The target is a DUF4390 domain-containing protein from Gammaproteobacteria.

Target sequence: MGFIMPSCLKHKRLGIITLLFSLSSQQVCSAEFAASIPHVNITLQGSNHELNADIVYRLSPIAKEALENGIPLNWSVHIKIQQAGIFYDTTITESILSYQMQNHALLNLYSVEQAEPSSKNMFSSLTAALNYMSTLRNFHLIDQRLLQSGIKYLVAIRIQFNRETLPTPLRPMSYFNPQWALSSPWTLWQLQN

Starting binder: MSVPEQIMEFLKKQEEDYLEQIKIILEENGAEDNVELIEKLIEKMVKLLKKAFVKIKKMVKRS

Backbone model:
Amino acid sequence: MGFIMPSCLKHKRLGIITLLFSLSSQQVCSAEFAASIPHVNITLQGSNHELNADIVYRLSPIAKEALENGIPLNWSVHIKIQQAGIFYDTTITESILSYQMQNHALLNLYSVEQAEPSSKNMFSSLTAALNYMSTLRNFHLIDQRLLQSGIKYLVAIRIQFNRETLPTPLRPMSYFNPQWALSSPWTLWQLQN
Amino acid sequence: MSVPEQIMEFLKKQEEDYLEQIKIILEENGAEDNVELIEKLIEKMVKLLKKAFVKIKKMVKRS
Repeated sequence: MGFIMPSCLKHKRLGIITLLFSLSSQQVCSAEFAASIPHVNITLQGSNHELNADIVYRLSPIAKEALENGIPLNWSVHIKIQQAGIFYDTTITESILSYQMQNHALLNLYSVEQAEPSSKNMFSSLTAALNYMSTLRNFHLIDQRLLQSGIKYLVAIRIQFNRETLPTPLRPMSYFNPQWALSSPWTLWQLQN
Repeated sequence: MSVPEQIMEFLKKQEEDYLEQIKIILEENGAEDNVELIEKLIEKMVKLLKKAFVKIKKMVKRS
């Protein structure tokens, strides 16, 4: 109550502070434990466009604690090919790679399970399990012959942490706690045609 | 269903997974008749399940 500013300057400063706070809040909410895709390389092998990518997962303290107490953690890698349009983008293909990580505390192992093709791999450390999920190599995107000359195509990639697979009591509030914000934003890459 | 009941539903599934891990340990060591090892592994499983109940309950409050 002891700090009174001139009313004109006080109102202007309050409005500016509110605006800057809103912008800062948006940036903070998207960063600390978000996954990322630091390297992407799209090559043409014969007529097939292939994706190579590196993925970084950032497990928060709550996610690590959940995993250590037997809660499975599920991620999906979403890969879309889009054609940009005047009014909207058209998705040409979509691929989803799903991973489930579990800690097997009595065995002192971590597992990573995939659905397509079905596989389960065991690792002696969290780092090894995460590394297994961190690369895409020679992933088939699309045959070049399906693409139209003179059209711009984009590859959109996102890592999604699947909150819906958490145990029921954790699921509702996981949408509000930033330690469960483990997804990446969409990233866009040009497909050279 | 209450939050403690929901946690117990999850822990029933986790108990099944721990029992399978115990089976693997005993088979790999040829120890299916080793009562002392079996009791030790079961005690560790119970401790892990009790710890998980407390930790998950805390996570629900913090989530």

All structures here are computed, and each change in binding is a model's prediction, not a measurement.

## Variant 1

The binder's Phe10 rests on the target's Ile71, Pro72 and Pro167. Lys44 and Leu48 meet target Leu106, Leu48 also reaches Ala105, and Ala52 grazes target Asn69. What does F10Y+K44D+L48N+A52V do?

Result: The variant is expected to be a much weaker binder. It has no reliable pose, though polar groups beside target Leu106 are a plausible cost.

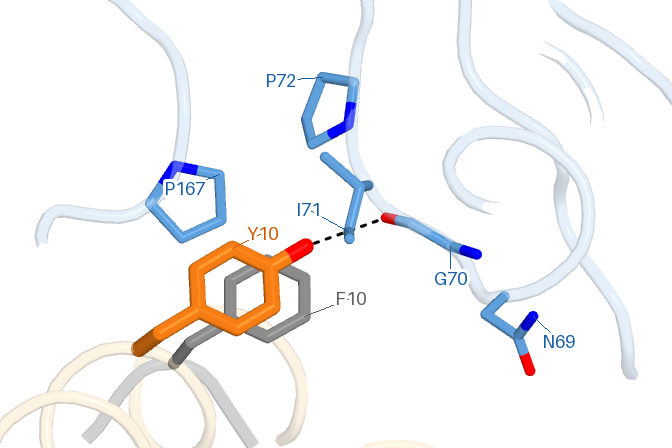
F10Y near target Ile71, Pro72 and Pro167, with the old side chain gray, the new one orange and target residues blue. These views use one predicted model apiece and draw its polar contacts as dashes; the discussion ignores those that don't recur across predictions.

## Variant 2

Binder Gln6 lies against target Thr168 and Pro169, Lys44 against target Leu106, and Lys51 just brushes target Asn69. How does Q6W+K44F+K51S fare?

Result: The modelled interaction gets far weaker. The binder cannot be placed with confidence, leaving the cause open.

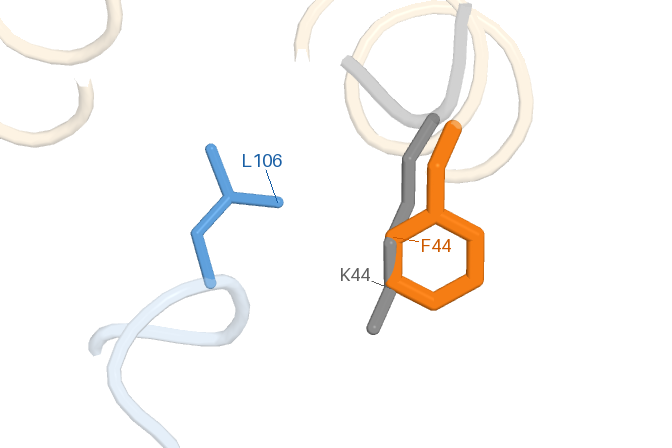
K44F beside target Leu106, with the variant laid onto the parent's pose.

## Variant 3

Binder Asp17 barely reaches target His104, Val60 contacts target Pro169 and Leu170, and Ser63 sits against target Met173. What follows from D17R+V60A+S63G?

Result: It is predicted to improve binding and becomes the parent sequence. Arg17 makes only glancing contacts, Ala60 keeps target Pro169, and the Gly63 backbone hydrogen-bonds to target Asn177 and Trp180. Smaller residues may let the binder's tail settle closer, although no mutation is tested alone.

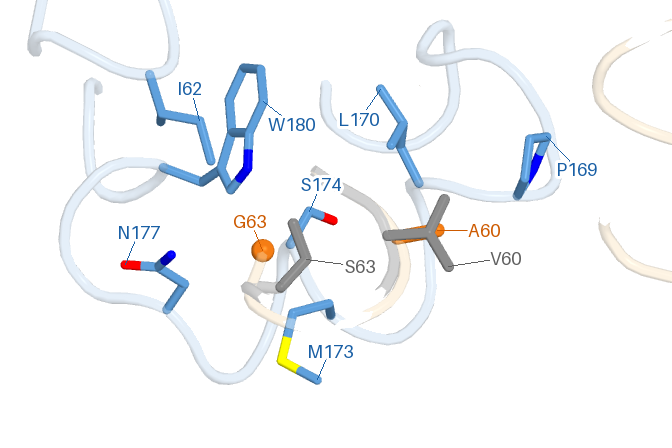
S63G and V60A near target Pro169, Leu170, Met173, Asn177 and Trp180.

## Variant 4

Binder Gln21 nestles among target His104, Leu106 and Leu107, hydrogen-bonding to the Leu106 backbone. Does the charge added by Q21E matter?

Result: The mutation is expected to enhance affinity and is carried forward. Glu21 keeps those contacts and adds a hydrogen bond to target His104. A carboxylate, being a strong acceptor, probably suits the histidine and the loop's backbone NH groups.

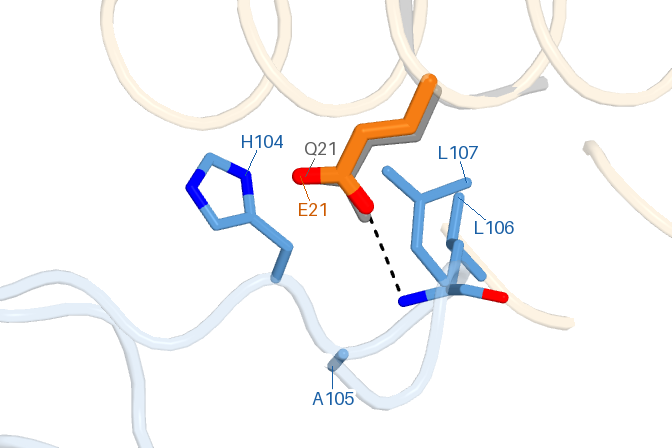
Q21E beside target His104, Ala105, Leu106 and Leu107.

## Variant 5

Binder Gln14 touches target Gly70, Lys44 touches target Leu106, and Gly63 bonds to target Asn177 and Trp180. What about Q14H+K44R+G63L?

Result: This set is predicted to impair binding severely. His14 gains a hydrogen bond to the target's Asn69 backbone and Arg44 keeps Leu106, but Leu63 trades both backbone bonds for contact with target Met173. That loss may outweigh the gains.

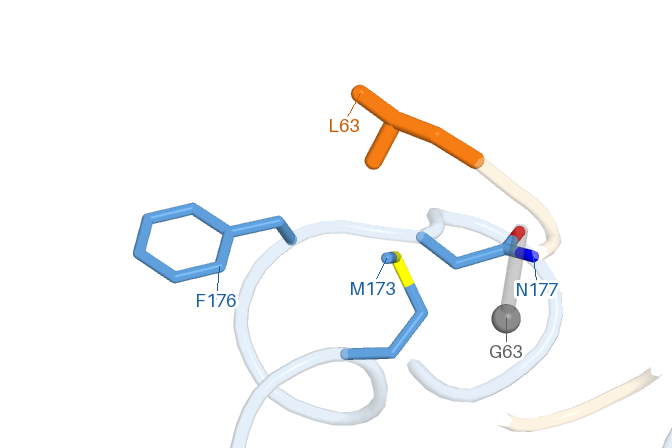
G63L near target Met173, Phe176 and Asn177, with the old binder laid onto the new pose.

## Variant 6

Binder Lys55 forms a salt bridge with target Glu65 and leans on Asn69. Gln14 meets target Gly70, while Arg17 and Lys61 only skim the target. Where does Q14L+R17E+K55R+K61N lead?

Result: A far weaker binder is expected. No dependable pose emerges, so contacts cannot explain the drop.

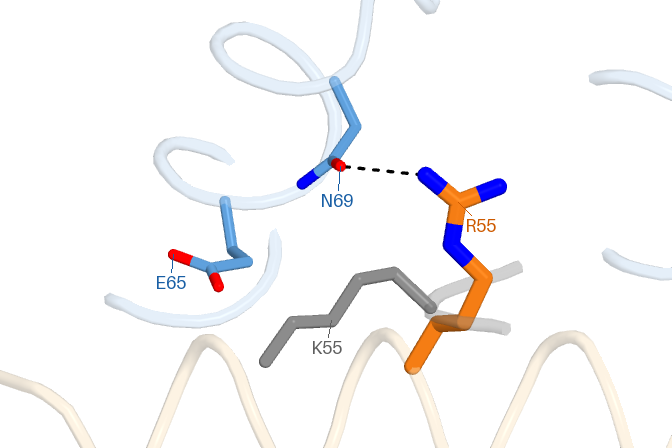
K55R beside target Glu65 and Asn69.

## Variant 7

Binder Phe10 covers target Ile71, Pro72 and Pro167, Glu21 bonds to target His104, and Met59 spans target Ile62, Glu65, Ala66 and Leu170. What is the effect of F10Y+E21Q+M59I?

Result: The modelled interaction weakens sharply. Tyr10 bonds to the target's Gly70 backbone but loses Pro72, Gln21 gives up the His104 bond, and Ile59 keeps methionine's partners. Undoing Q21E likely accounts for some of the loss.

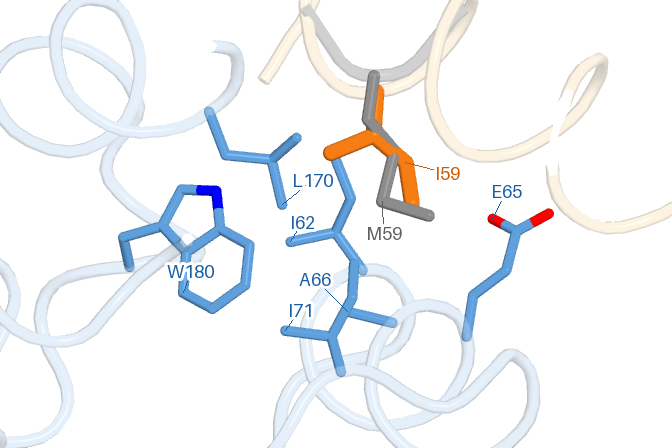
M59I among target Ile62, Glu65, Ala66 and Leu170.

## Variant 8

Binder Val3 and Ala52 hardly touch target Pro169 and Asn69, respectively. Lys44 rests on target Leu106, and Met59 on target Ile62, Glu65, Ala66 and Leu170. How does V3L+K44Q+A52N+M59I compare?

Result: The variant is expected to be a stronger binder and is the new parent sequence. Leu3 packs against target Pro169 and Asn52 hydrogen-bonds to target Asn69, while Gln44 keeps Leu106 and Ile59 loses only Ile62. Binder Glu21 exchanges its His104 bond for one to the target's Ala105 backbone. Turning two marginal contacts into full ones may help, but the credit cannot be divided.

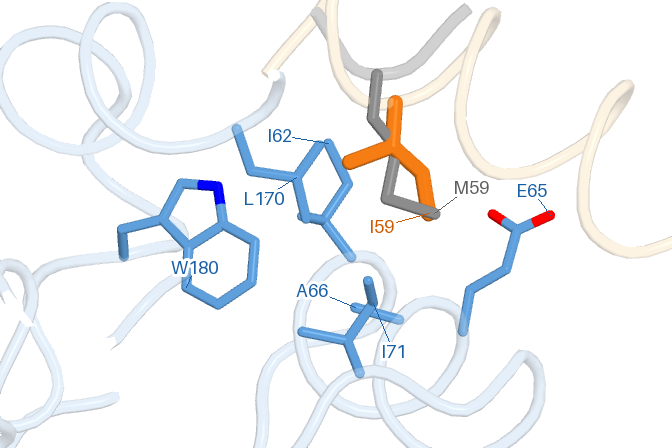
M59I near target Glu65, Ala66 and Leu170.

## Variant 9

Binder Phe10 sits on target Gly70, Ile71, Pro72 and Pro167, and Glu21 bonds to the backbone of target residues 105 to 107. Ile24 meets target Leu107, and Lys61 grazes target Met173. What happens with F10H+E21R+I24M+K61F?

Result: It is expected to reduce affinity greatly, and no trustworthy pose is found. One suspect is Arg21, whose side chain cannot accept hydrogen bonds as glutamate's does.

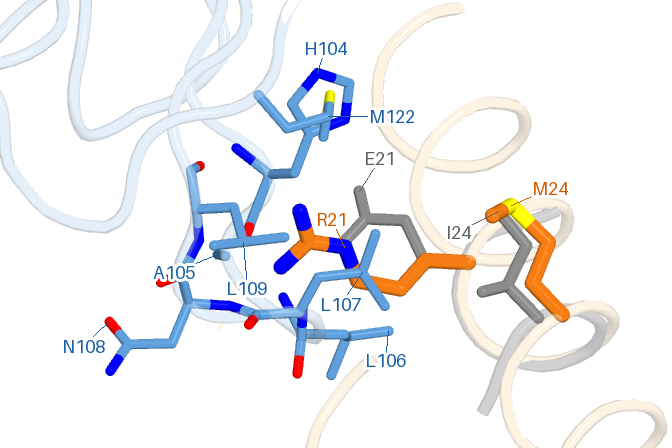
E21R and I24M by target His104 to Leu109, with the variant laid onto the parent's pose.

## Variant 10

Binder Glu21 both packs against and hydrogen-bonds to the target's His104 to Leu107 loop. What does E21I do on its own?

Result: The modelled interaction gets much weaker. Ile21 still touches target His104 and Leu107, but all its backbone bonds vanish, and binder Ile24 and Ile25 lose packing on this loop. The site apparently needs a polar anchor amid its leucines.

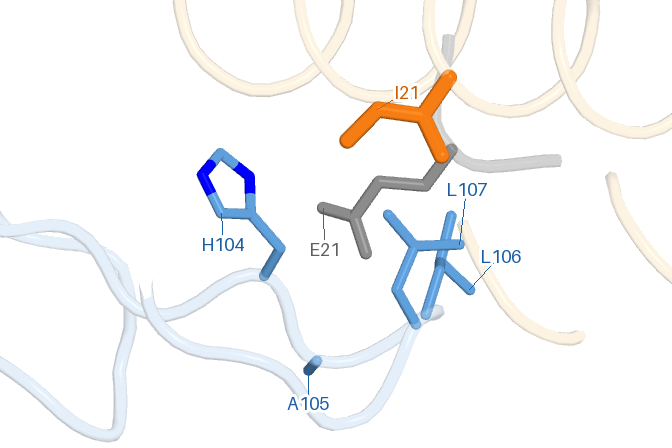
E21I beside target His104, Ala105, Leu106 and Leu107.

## Variant 11

Binder Gln14 and Lys51 sit at the fringe of target Asn69, to which Asn52 hydrogen-bonds. How does Q14L+K51N+N52Y turn out?

Result: Binding is predicted to be greatly impaired. Leu14 packs on target Gly70 and Asn51 stays marginal, while Tyr52 loses the Asn69 bond. Binder Lys55 also loses its salt bridge to target Glu65, so tyrosine may be too bulky for this polar cluster.

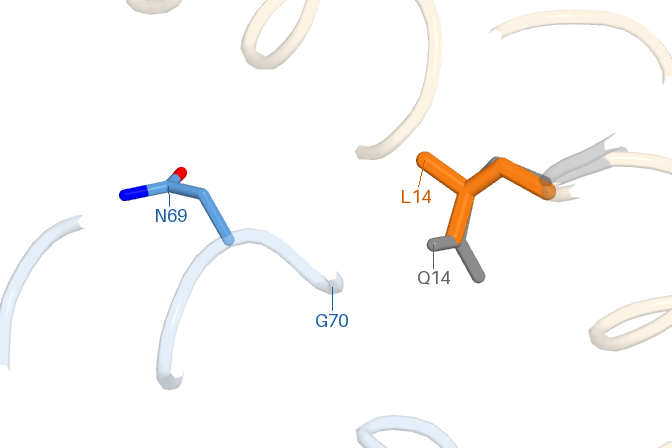
Q14L near target Asn69 and Gly70.

## Variant 12

Binder Ile59 lies across target Glu65, Ala66 and Leu170. How much does the one carbon removed by I59V matter?

Result: The variant is expected to be a far weaker binder. Valine retains only target Leu170, and binder Phe10 slips off target Gly70 and Pro72. It is probably too short to bridge the two target helices, as isoleucine and methionine do.

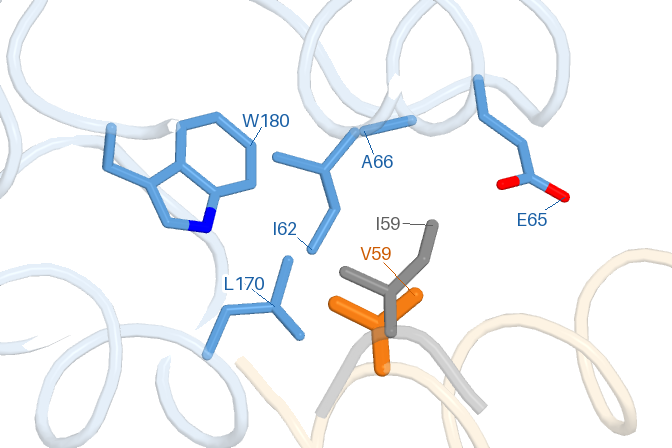
I59V among target Glu65, Ala66 and Leu170.

## Variant 13

Binder Phe10 covers target Gly70, Ile71, Pro72 and Pro167, Leu48 contacts target Ala105 and Leu106, and Lys51 brushes target Asn69. What comes of F10Q+L48M+K51L?

Result: These mutations are expected to reduce affinity markedly. Met48 and Leu51 keep their predecessors' contacts, while Gln10 bonds to the target's Gly70 backbone but leaves Pro72. The new bond may be poor compensation for the ring.

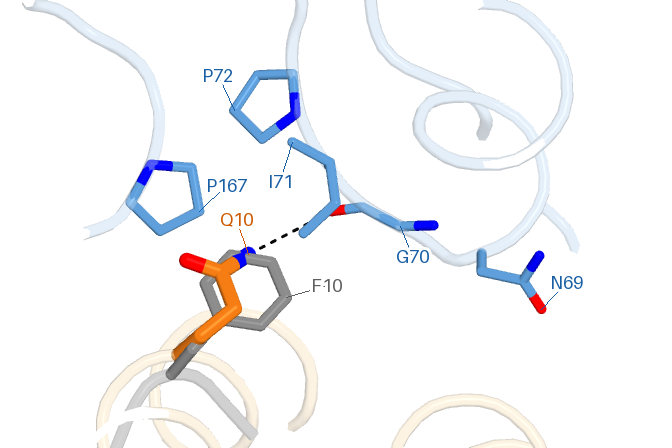
F10Q near target Gly70, Ile71, Pro72 and Pro167.

## Variant 14

Binder Arg62 hydrogen-bonds through its backbone to target Asn177. Does R62K make a difference?

Result: The modelled interaction is essentially unchanged, and the parent sequence stays. Lys62 makes the same bond, presumably because it does not involve the side chain.

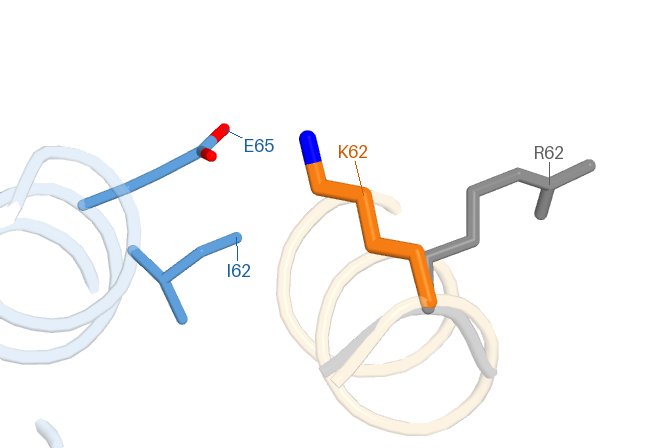
R62K near target Ile62 and Glu65.

## Variant 15

Binder Phe10 reaches target Gly70, Ile71, Pro72 and Pro167. What does F10L, hydrophobic but ringless, do?

Result: It is predicted to impair binding. Leu10 holds target Ile71 and Pro167 but loses Gly70 and Pro72, and binder Asn52 loses its bond to target Asn69. A broad, flat ring seems to cover this patch better.

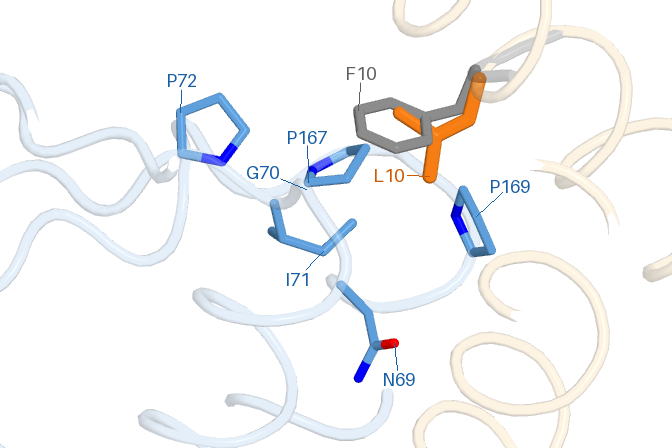
F10L near target Gly70, Ile71, Pro72 and Pro167.

## What the target wants

The best design is variant 8, which carries V3L+D17R+Q21E+K44Q+A52N+M59I+V60A+S63G and is predicted to bind far more strongly than the start.

Final binder: MSLPEQIMEFLKKQEERYLEEIKIILEENGAEDNVELIEKLIEQMVKLLKKNFVKIKKIAKRG

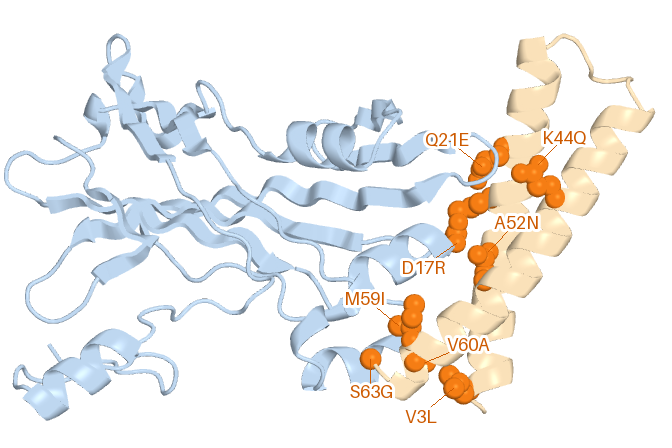
The final complex, with the target pale blue, the binder pale orange and side chains that differ from the start as orange spheres.

Single mutations give the firmest lessons. The predictions favor glutamate at binder position 21, accepting hydrogen bonds from the target's 105 to 107 loop; phenylalanine at 10, over target Ile71, Pro72 and Pro167; and a hydrophobic residue long enough at 59, such as isoleucine, to span target Ala66 and Leu170.

With less direct evidence, they favor hydrophobic binder residues at 18, 22, 24, 25 and 48 around target Leu106 and Leu107, and at 3 and 7 on target Pro169. The favored design also pairs Asn52 with target Asn69 and Lys55 with target Glu65, and ends with small residues at 60 and 63. Position 62 takes arginine or lysine.

The predictions argue against isoleucine at 21, valine at 59 and leucine at 10 and, more tentatively, against polar groups at 10 or bulk at 52 and 63.